Interviewer: A lysine on one of the target's helices sits among arginines and tyrosines, offering both a positive charge and a long hydrocarbon stem. The protein is a bacterial benzoate-CoA ligase, and the binder is a nanobody, numbered sequentially rather than by an antibody scheme.

Target: MTGDRAVRDADNYYWFQGRNDDIIISSGYTIGPFEVEDALTHHQAVKEVAVVASPDEIRGTVVKAFIVLKDGFTASNELVRELQTFTKDRTAPYKYPRRIEFVATLPKTDSGKIRRVELRNQEFERKNK

Starting nanobody: QVQLQESGGGLVQPGGSLRLSCAASGSSFSPDIFGWYRQPPGKQREWVATIPRKKGEEYADSVKGRFAISRDNAKNTVYLQMNDLKPEDTAVYYCNAEDYFDDSWGQGTQVTVSS

Backbone model:
Amino acid sequence: MTGDRAVRDADNYYWFQGRNDDIIISSGYTIGPFEVEDALTHHQAVKEVAVVASPDEIRGTVVKAFIVLKDGFTASNELVRELQTFTKDRTAPYKYPRRIEFVATLPKTDSGKIRRVELRNQEFERKNK
Amino acid sequence: QVQLQESGGGLVQPGGSLRLSCAASGSSFSPDIFGWYRQPPGKQREWVATIPRKKGEEYADSVKGRFAISRDNAKNTVYLQMNDLKPEDTAVYYCNAEDYFDDSWGQGTQVTVSS
Repeated sequence: MTGDRAVRDADNYYWFQGRNDDIIISSGYTIGPFEVEDALTHHQAVKEVAVVASPDEIRGTVVKAFIVLKDGFTASNELVRELQTFTKDRTAPYKYPRRIEFVATLPKTDSGKIRRVELRNQEFERKNK
Repeated sequence: QVQLQESGGGLVQPGGSLRLSCAASGSSFSPDIFGWYRQPPGKQREWVATIPRKKGEEYADSVKGRFAISRDNAKNTVYLQMNDLKPEDTAVYYCNAEDYFDDSWGQGTQVTVSS
């Protein structure tokens, strides 16, 4: 069973961009950012999302989502809670983005891939200040 | 606002056992998640164990097989049974409770494992 699951997990992990650097460990749980991103993209307000680890003094890191909203939606604390609730209900109590930042755009490579490493590095620089 | 109070810490010899308790008060409900964390002398706080309300508990590798987390939802209390204690388990142990988005911490209880 374990060997079969590892092979299937490896095949499934082919979907995760930058998986070695992007894995989030929060309170001992290993959280793949793609799983959280996938849940968030099902919300009607979400145009684009990138999920990264954000430094946290107590938990080590926490899940943070950078979200580009679709036209017609406005950033608000109420929308943050709605997105968090939506994600928590679709995944698990420990996987929801404890932090959400709305952004106008996400950094991308020339091929159009989101530069999650850049976002994570920026996040670690901010929190170290 | 939930208030948490740990108890059951103390001095114990290597190989001994302690049972920590943490009662949640100030609100009526069972938290979604209880957790235990510890801060060894001169080190950062580290995760020990977590127990969700409905689904399985998880343990840090360093305590797996020796510690058991449990909860009594009727009493809004979480427990940590610590067996086969080692000097490296010496730390202040903190209780954590998360009810939906409310994240509460206790003030901690000292556990010292020393011959």

How do they meet?

Designer: Every structure and change in binding here is computed, not measured. The binder's CDR1 loop meets that lysine, target Lys88, and nearby Pro93. CDR2 rests on target Tyr29, while the framework touches target Ser27, Gly28 and Ile58. CDR3 lays aromatic rings along the lysine's helix and pairs acidic side chains with target Arg59 and Arg98.

Interviewer: Is the binder mutant p.Phe101Pro, in CDR3, predicted to improve on the start?

Designer: No, they are roughly equal. The phenylalanine covers target Arg81, Gln84, Thr85 and Tyr96, whereas proline reaches only Arg81. The binder's Tyr100 may compensate: it loses its backbone hydrogen bond to target Lys88, but packs against Arg81 and bonds to that residue's backbone. The starting design stays.

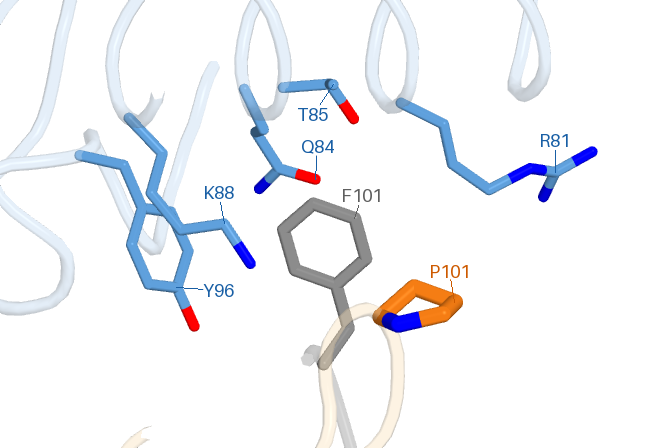
The p.Phe101Pro change near target Arg81 and Tyr96, with the old side chain gray, the new one orange and target residues blue. Each close-up shows one of several predicted models, with close polar atoms joined by dashes; some don't hold up in repeat predictions, and the text doesn't count them.

Interviewer: Any predicted binding penalty from p.Tyr100Met + p.Phe101Met + p.Asp103Ser?

Designer: Yes, a penalty. The mutant has no reliable placement on the target, so its contacts are unknown. Flexible methionines replace the CDR3 rings on the helix, and serine lacks the charge that pairs with target Arg59. Either loss could contribute.

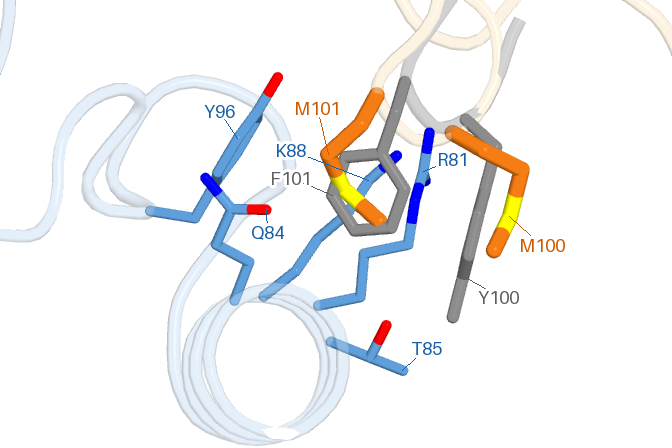
The p.Tyr100Met and p.Phe101Met changes beside target Gln84, Thr85 and Lys88.

Interviewer: Is p.Glu58Leu + p.Phe101Ile + p.Asp103Phe expected to bind more strongly than the start?

Designer: No, more weakly, and how it sits is uncertain. It alters the CDR2 residue resting on target Tyr29, shrinks the side chain on the helix and removes the salt bridge to target Arg59. Hydrophobic replacements may suit this charged surface poorly, though their effects cannot be separated.

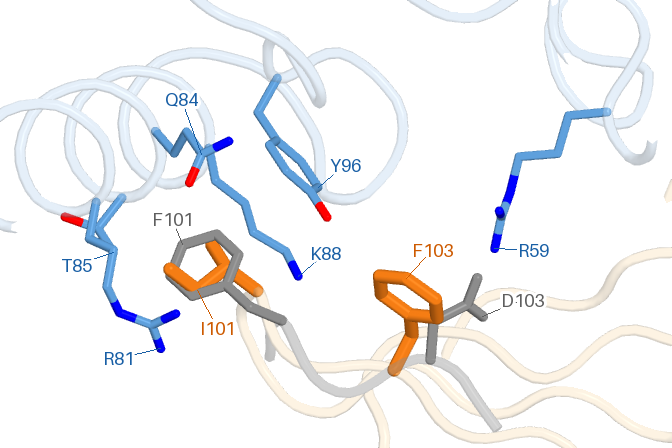
The p.Phe101Ile and p.Asp103Phe changes near target Arg59, Arg81 and Tyr96.

Interviewer: Would p.Ile33Val, in CDR1, be a predicted improvement?

Designer: No, it is about level. Isoleucine packs against target Pro93, and valine, one carbon smaller, only grazes it. That packing seems to matter little in this design, and the isoleucine stays.

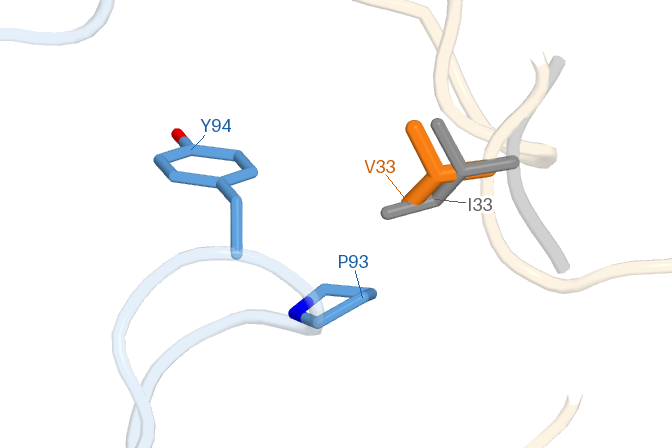
The p.Ile33Val change beside target Pro93 and Tyr94.

Interviewer: Does p.Asp32Glu carry a predicted cost?

Designer: None; it brings a gain. This CDR1 position keeps its salt bridge to target Lys88 and now also lies against Pro93. The extra methylene plausibly adds packing without giving up the charge pair. This becomes the best design so far.

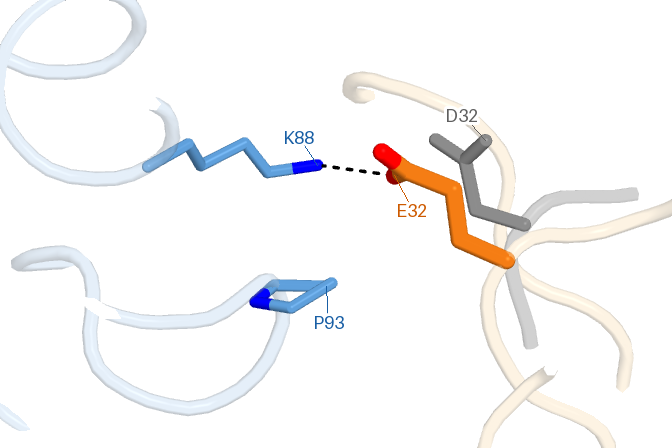
The p.Asp32Glu change beside target Lys88 and Pro93.

Interviewer: Is p.Ile33Ser + p.Glu58Lys + p.Phe101Ile a stronger binder in the predictions?

Designer: No, far weaker, with no dependable arrangement. In the best design so far, Ile33 covers target Pro93 and Tyr94, Glu58 meets target Gly28 and Tyr29, and Phe101 spans the helix. The mutant trims hydrophobic surface and reverses a charge next to a positive site, and either could hurt.

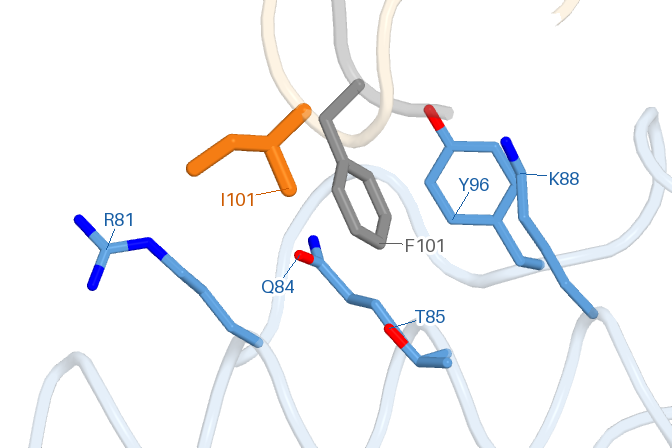
The p.Phe101Ile change against target Arg81, Gln84, Thr85 and Lys88.

Interviewer: Is p.Glu32Asp + p.Tyr100Ile + p.Asp103Glu predicted to beat the best design so far?

Designer: No, it is a step backward. Asp32 and Glu103 keep the salt bridges to target Lys88 and Arg59. Where tyrosine offers a backbone hydrogen bond to Lys88, Ile100 packs against target Gln84, Thr85, Lys88 and Tyr96. But the binder's Phe101 loses Gln84, Thr85 and Lys88, suggesting that these neighbors compete for the same surface.

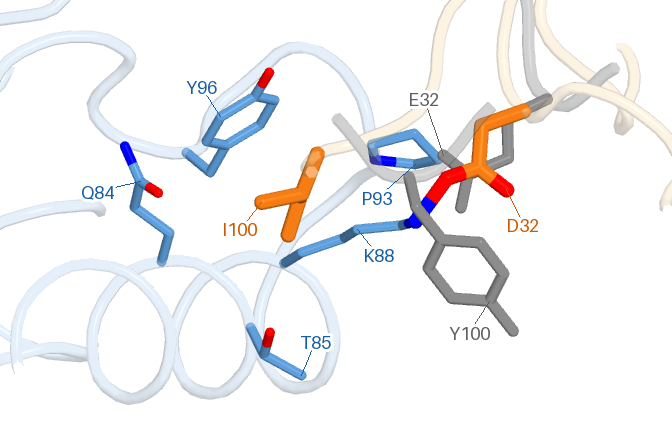
The p.Tyr100Ile and p.Glu32Asp changes around target Lys88, Pro93 and Tyr96.

Interviewer: Any computed penalty for p.Thr50Ser + p.Glu98Asp + p.Phe101Pro?

Designer: Yes, and the mutant finds no convincing position. The original Thr50 touches target Tyr29 and bonds to the backbone of Ser27, Glu98 pairs with target Arg59 and Arg98, and Phe101 covers the helix. Shrinking them together may leave too little support in this design.

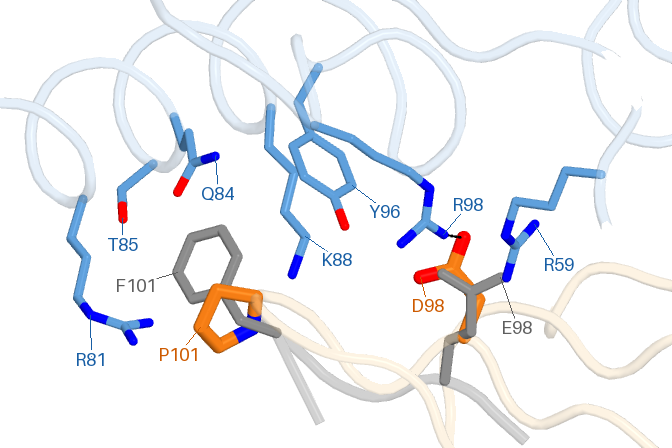
The p.Phe101Pro and p.Glu98Asp changes near target Arg59, Arg81 and Arg98.

Interviewer: Is p.Tyr100Ile + p.Phe101Pro + p.Asp103Glu modelled as a stronger binder?

Designer: Yes, far stronger, and it becomes the best design so far. Ile100 trades the tyrosine's backbone bond for packing against target Lys88, Pro93 and Tyr96. Pro101 covers only target Arg81 and Gln84, and Glu103 still pairs with target Arg59. The binder's Asp102 gains a salt bridge to Arg81, and its Tyr37 and Asn96 hydrogen-bond to Arg59. Meanwhile, Glu32 leaves target Pro93 and Thr50 loses its bond to target Ser27.

Proline alone is neutral in the starting design, and the other two changes lose ground alongside Phe101 and Asp32. I infer that the combination matters, perhaps because proline leaves room for isoleucine and stiffens the loop.

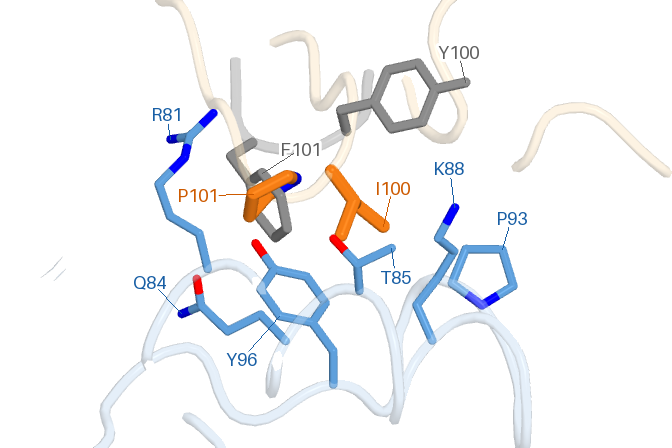
The p.Phe101Pro and p.Tyr100Ile changes beside target Arg81, Lys88, Pro93 and Tyr96.

Interviewer: Do the predictions make p.Glu32Asp + p.Thr50Ser + p.Glu98Asp an improvement on that?

Designer: Yes, an improvement, and all three carry forward. Glu32 by now only packs against target Lys88, whereas aspartate restores the salt bridge and reaches Pro93. Ser50 stays on target Tyr29. Asp98 keeps target Arg98 but lets go of Arg59 and Tyr96, and the binder's Asn96 also loses its Arg59 bond. Glu103 adds target Arg98, and Ile100 adds target Gln84. Each change also appears in an earlier losing mutant, so the surrounding loop probably decides what fits.

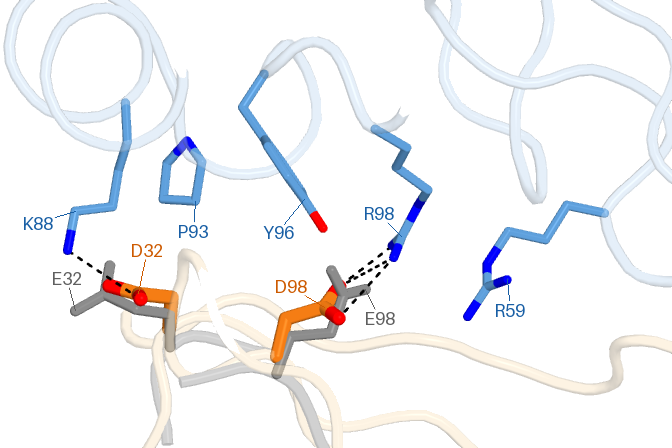
The p.Glu98Asp and p.Glu32Asp changes near target Arg59, Lys88 and Arg98.

Interviewer: Is a binding penalty expected from p.Ile33Val + p.Glu58Gln + p.Ile100Leu?

Designer: Yes, a large one. Val33 keeps target Pro93 but loses Tyr94, and Leu100 loses Pro93. Gln58 stays on target Tyr29 and adds Gly28. Elsewhere, the binder's Tyr37 leaves target Arg59 and Pro101 leaves target Gln84, although Asp98 gains a bond to target Tyr96. Side-chain shape around Pro93 may matter, but the lost charge at binder position 58 could too.

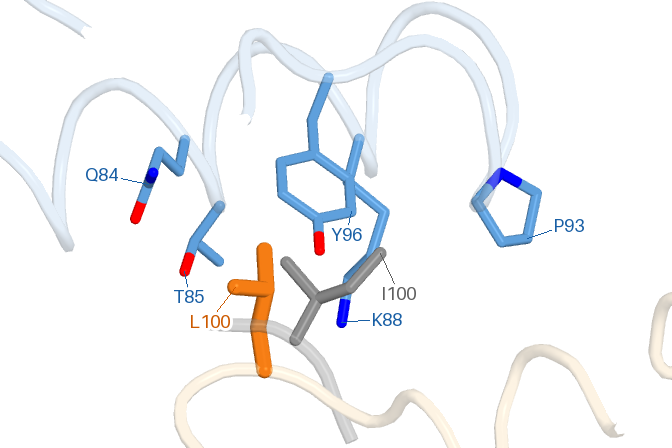
The p.Ile100Leu change among target Gln84, Lys88, Pro93 and Tyr96.

Interviewer: Is p.Ser50Asn + p.Glu58Gln + p.Glu103Lys predicted to bind more tightly?

Designer: No, much more weakly, without a trustworthy structure. Ser50 and Glu58 normally rest on target Tyr29, and Glu103 pairs with target Arg59 and Arg98. A lysine facing those arginines should be repelled, making it a likely contributor, though it is not isolated.

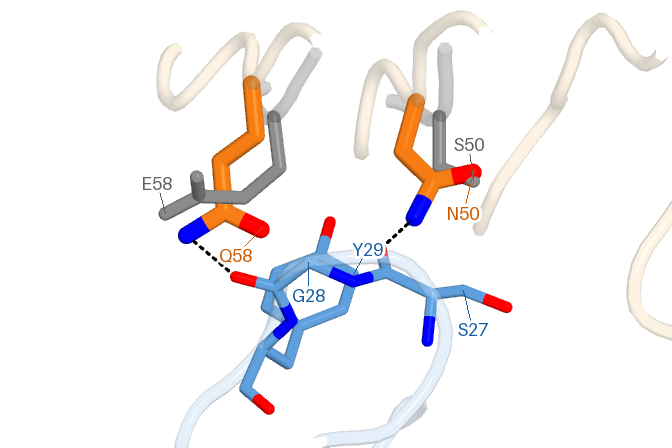
The p.Glu58Gln and p.Ser50Asn changes beside target Ser27, Gly28 and Tyr29.

Interviewer: Would p.Ile33Met + p.Pro52Leu + p.Glu58Tyr be a computed step forward?

Designer: No, a long step back, and the binder shifts. Met33 trades target Tyr94 for Lys88 while keeping Pro93. In CDR2, Pro52 only brushes target Tyr29 and Tyr94, and Glu58 rests on Tyr29; both replacements land on Pro93. The framework gains contacts around target Ser27, but Asp32 loses its packing on Lys88 and Pro93. The added bulk may force a poorer fit.

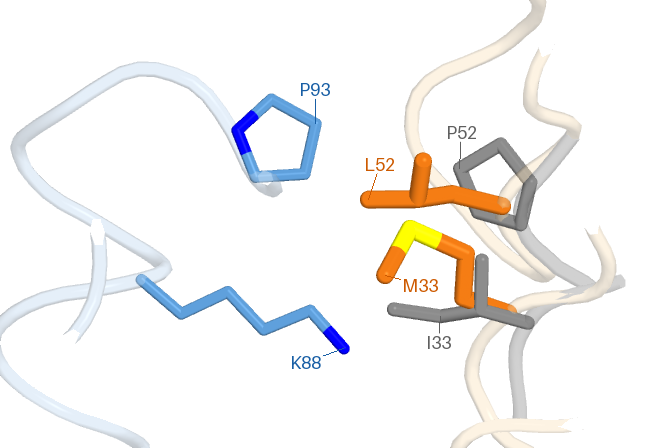
The p.Ile33Met and p.Pro52Leu changes near target Lys88 and Pro93, with the old binder laid onto the new pose.

Interviewer: Any predicted cost to p.Asn96Gly + p.Asp98Asn + p.Asp102Glu?

Designer: Yes, a heavy one, and the placement is unresolved. The binder's Asn96 hardly meets target Arg59, but glycine could loosen the base of CDR3. Asparagine removes the charge paired with target Arg98, and glutamate lengthens the acid facing target Arg81. Any of these could be responsible.

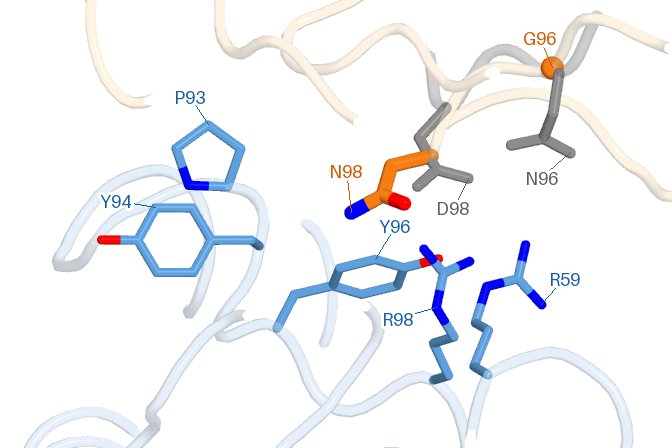
The p.Asp98Asn and p.Asn96Gly changes near target Arg59 and Arg98, with the mutant laid onto the earlier design's pose.

Interviewer: Is p.Ile100Phe + p.Pro101Gly + p.Asp102Arg expected to be a stronger binder?

Designer: No, far weaker, and no clear binding arrangement emerges. Phenylalanine may crowd the isoleucine's place between target Lys88, Pro93 and Tyr96. Glycine gives up proline's rigidity on the helix, and arginine puts a positive charge where aspartate pairs with target Arg81.

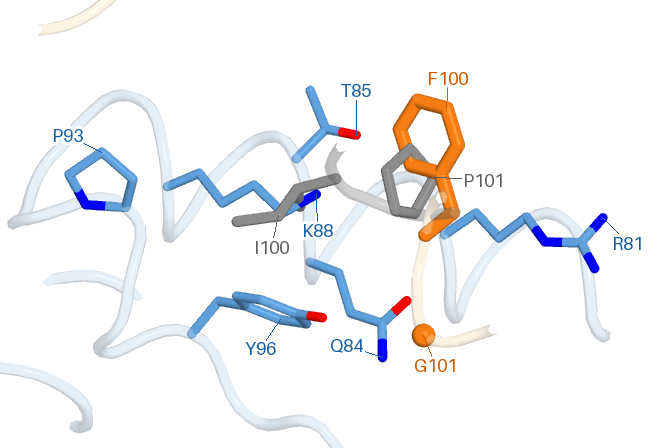
The p.Ile100Phe and p.Pro101Gly changes beside target Arg81, Lys88 and Tyr96.

Interviewer: Is p.Pro52Met + p.Glu58Leu + p.Pro101His predicted to improve on the best design so far?

Designer: No, it falls far behind. Met52 now packs against target Tyr94, Leu58 adds target Gly28 to Tyr29, and His101 keeps target Arg81 while hydrogen-bonding to Gln84. Asp98 even regains target Arg59. However, Tyr37 loses that arginine, and Asp32 no longer packs on target Lys88. The contacts hardly explain so large a drop; removing the prolines may relax both loops.

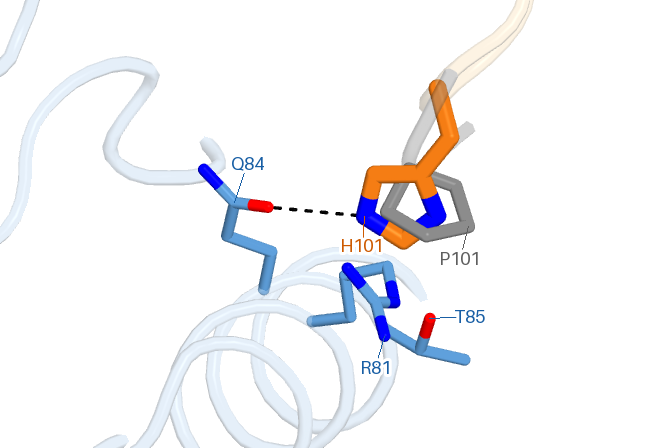
The p.Pro101His change beside target Arg81, Gln84 and Thr85.

Interviewer: Does p.Ser50Thr + p.Glu57Ala + p.Asp102Pro bring a modelled penalty?

Designer: Yes, a large one. Thr50 still meets target Tyr29, while alanine loses the faint touch that the binder's Glu57 makes there. Pro102 has no steady contact, so the salt bridge to target Arg81 disappears. Asp99 gains one to target Lys88, but Tyr37 leaves target Arg59 and Ile100 leaves target Pro93. Lost charge and a reshaped CDR3 are plausible causes.

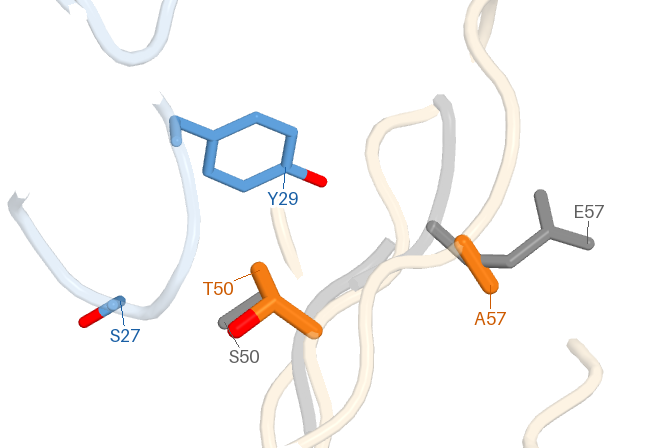
The p.Ser50Thr and p.Glu57Ala changes near target Ser27 and Tyr29.

Interviewer: Which design comes out best overall?

Designer: The one carrying p.Thr50Ser + p.Glu98Asp + p.Tyr100Ile + p.Phe101Pro + p.Asp103Glu, with position 32 back at aspartate. It is predicted to bind far better than the start, and its interface is modelled with confidence.

Final nanobody: QVQLQESGGGLVQPGGSLRLSCAASGSSFSPDIFGWYRQPPGKQREWVASIPRKKGEEYADSVKGRFAISRDNAKNTVYLQMNDLKPEDTAVYYCNADDIPDESWGQGTQVTVSS

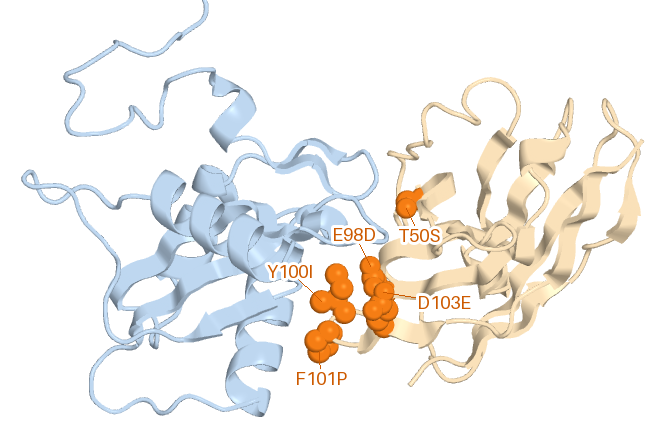
The whole final complex, with the target pale blue, the binder pale orange and side chains that differ from the start as orange spheres.

Interviewer: What does this target want from a binder?

Designer: The predictions favor acids facing its positive charges: binder Asp32 at target Lys88, Asp98 at Arg98, Asp102 at Arg81, and Glu103 at Arg59 and Arg98. The preferred length of an acid seems to depend on its neighbors.

They also favor compact hydrophobic side chains, with binder Ile100 against target Lys88, Pro93 and Tyr96, Pro101 beside it on the helix, and Ile33 over Pro93 and Tyr94. Small Ser50 and acidic Glu58 rest on target Tyr29, while framework Tyr37 holds target Arg59, a contact lost in several much weaker mutants.

They disfavor removing or reversing those negative charges, adding bulk to CDR2, and replacing the isoleucine and proline in CDR3. Those warnings come from combined changes, so they apply more securely to the overall pattern than to any single residue.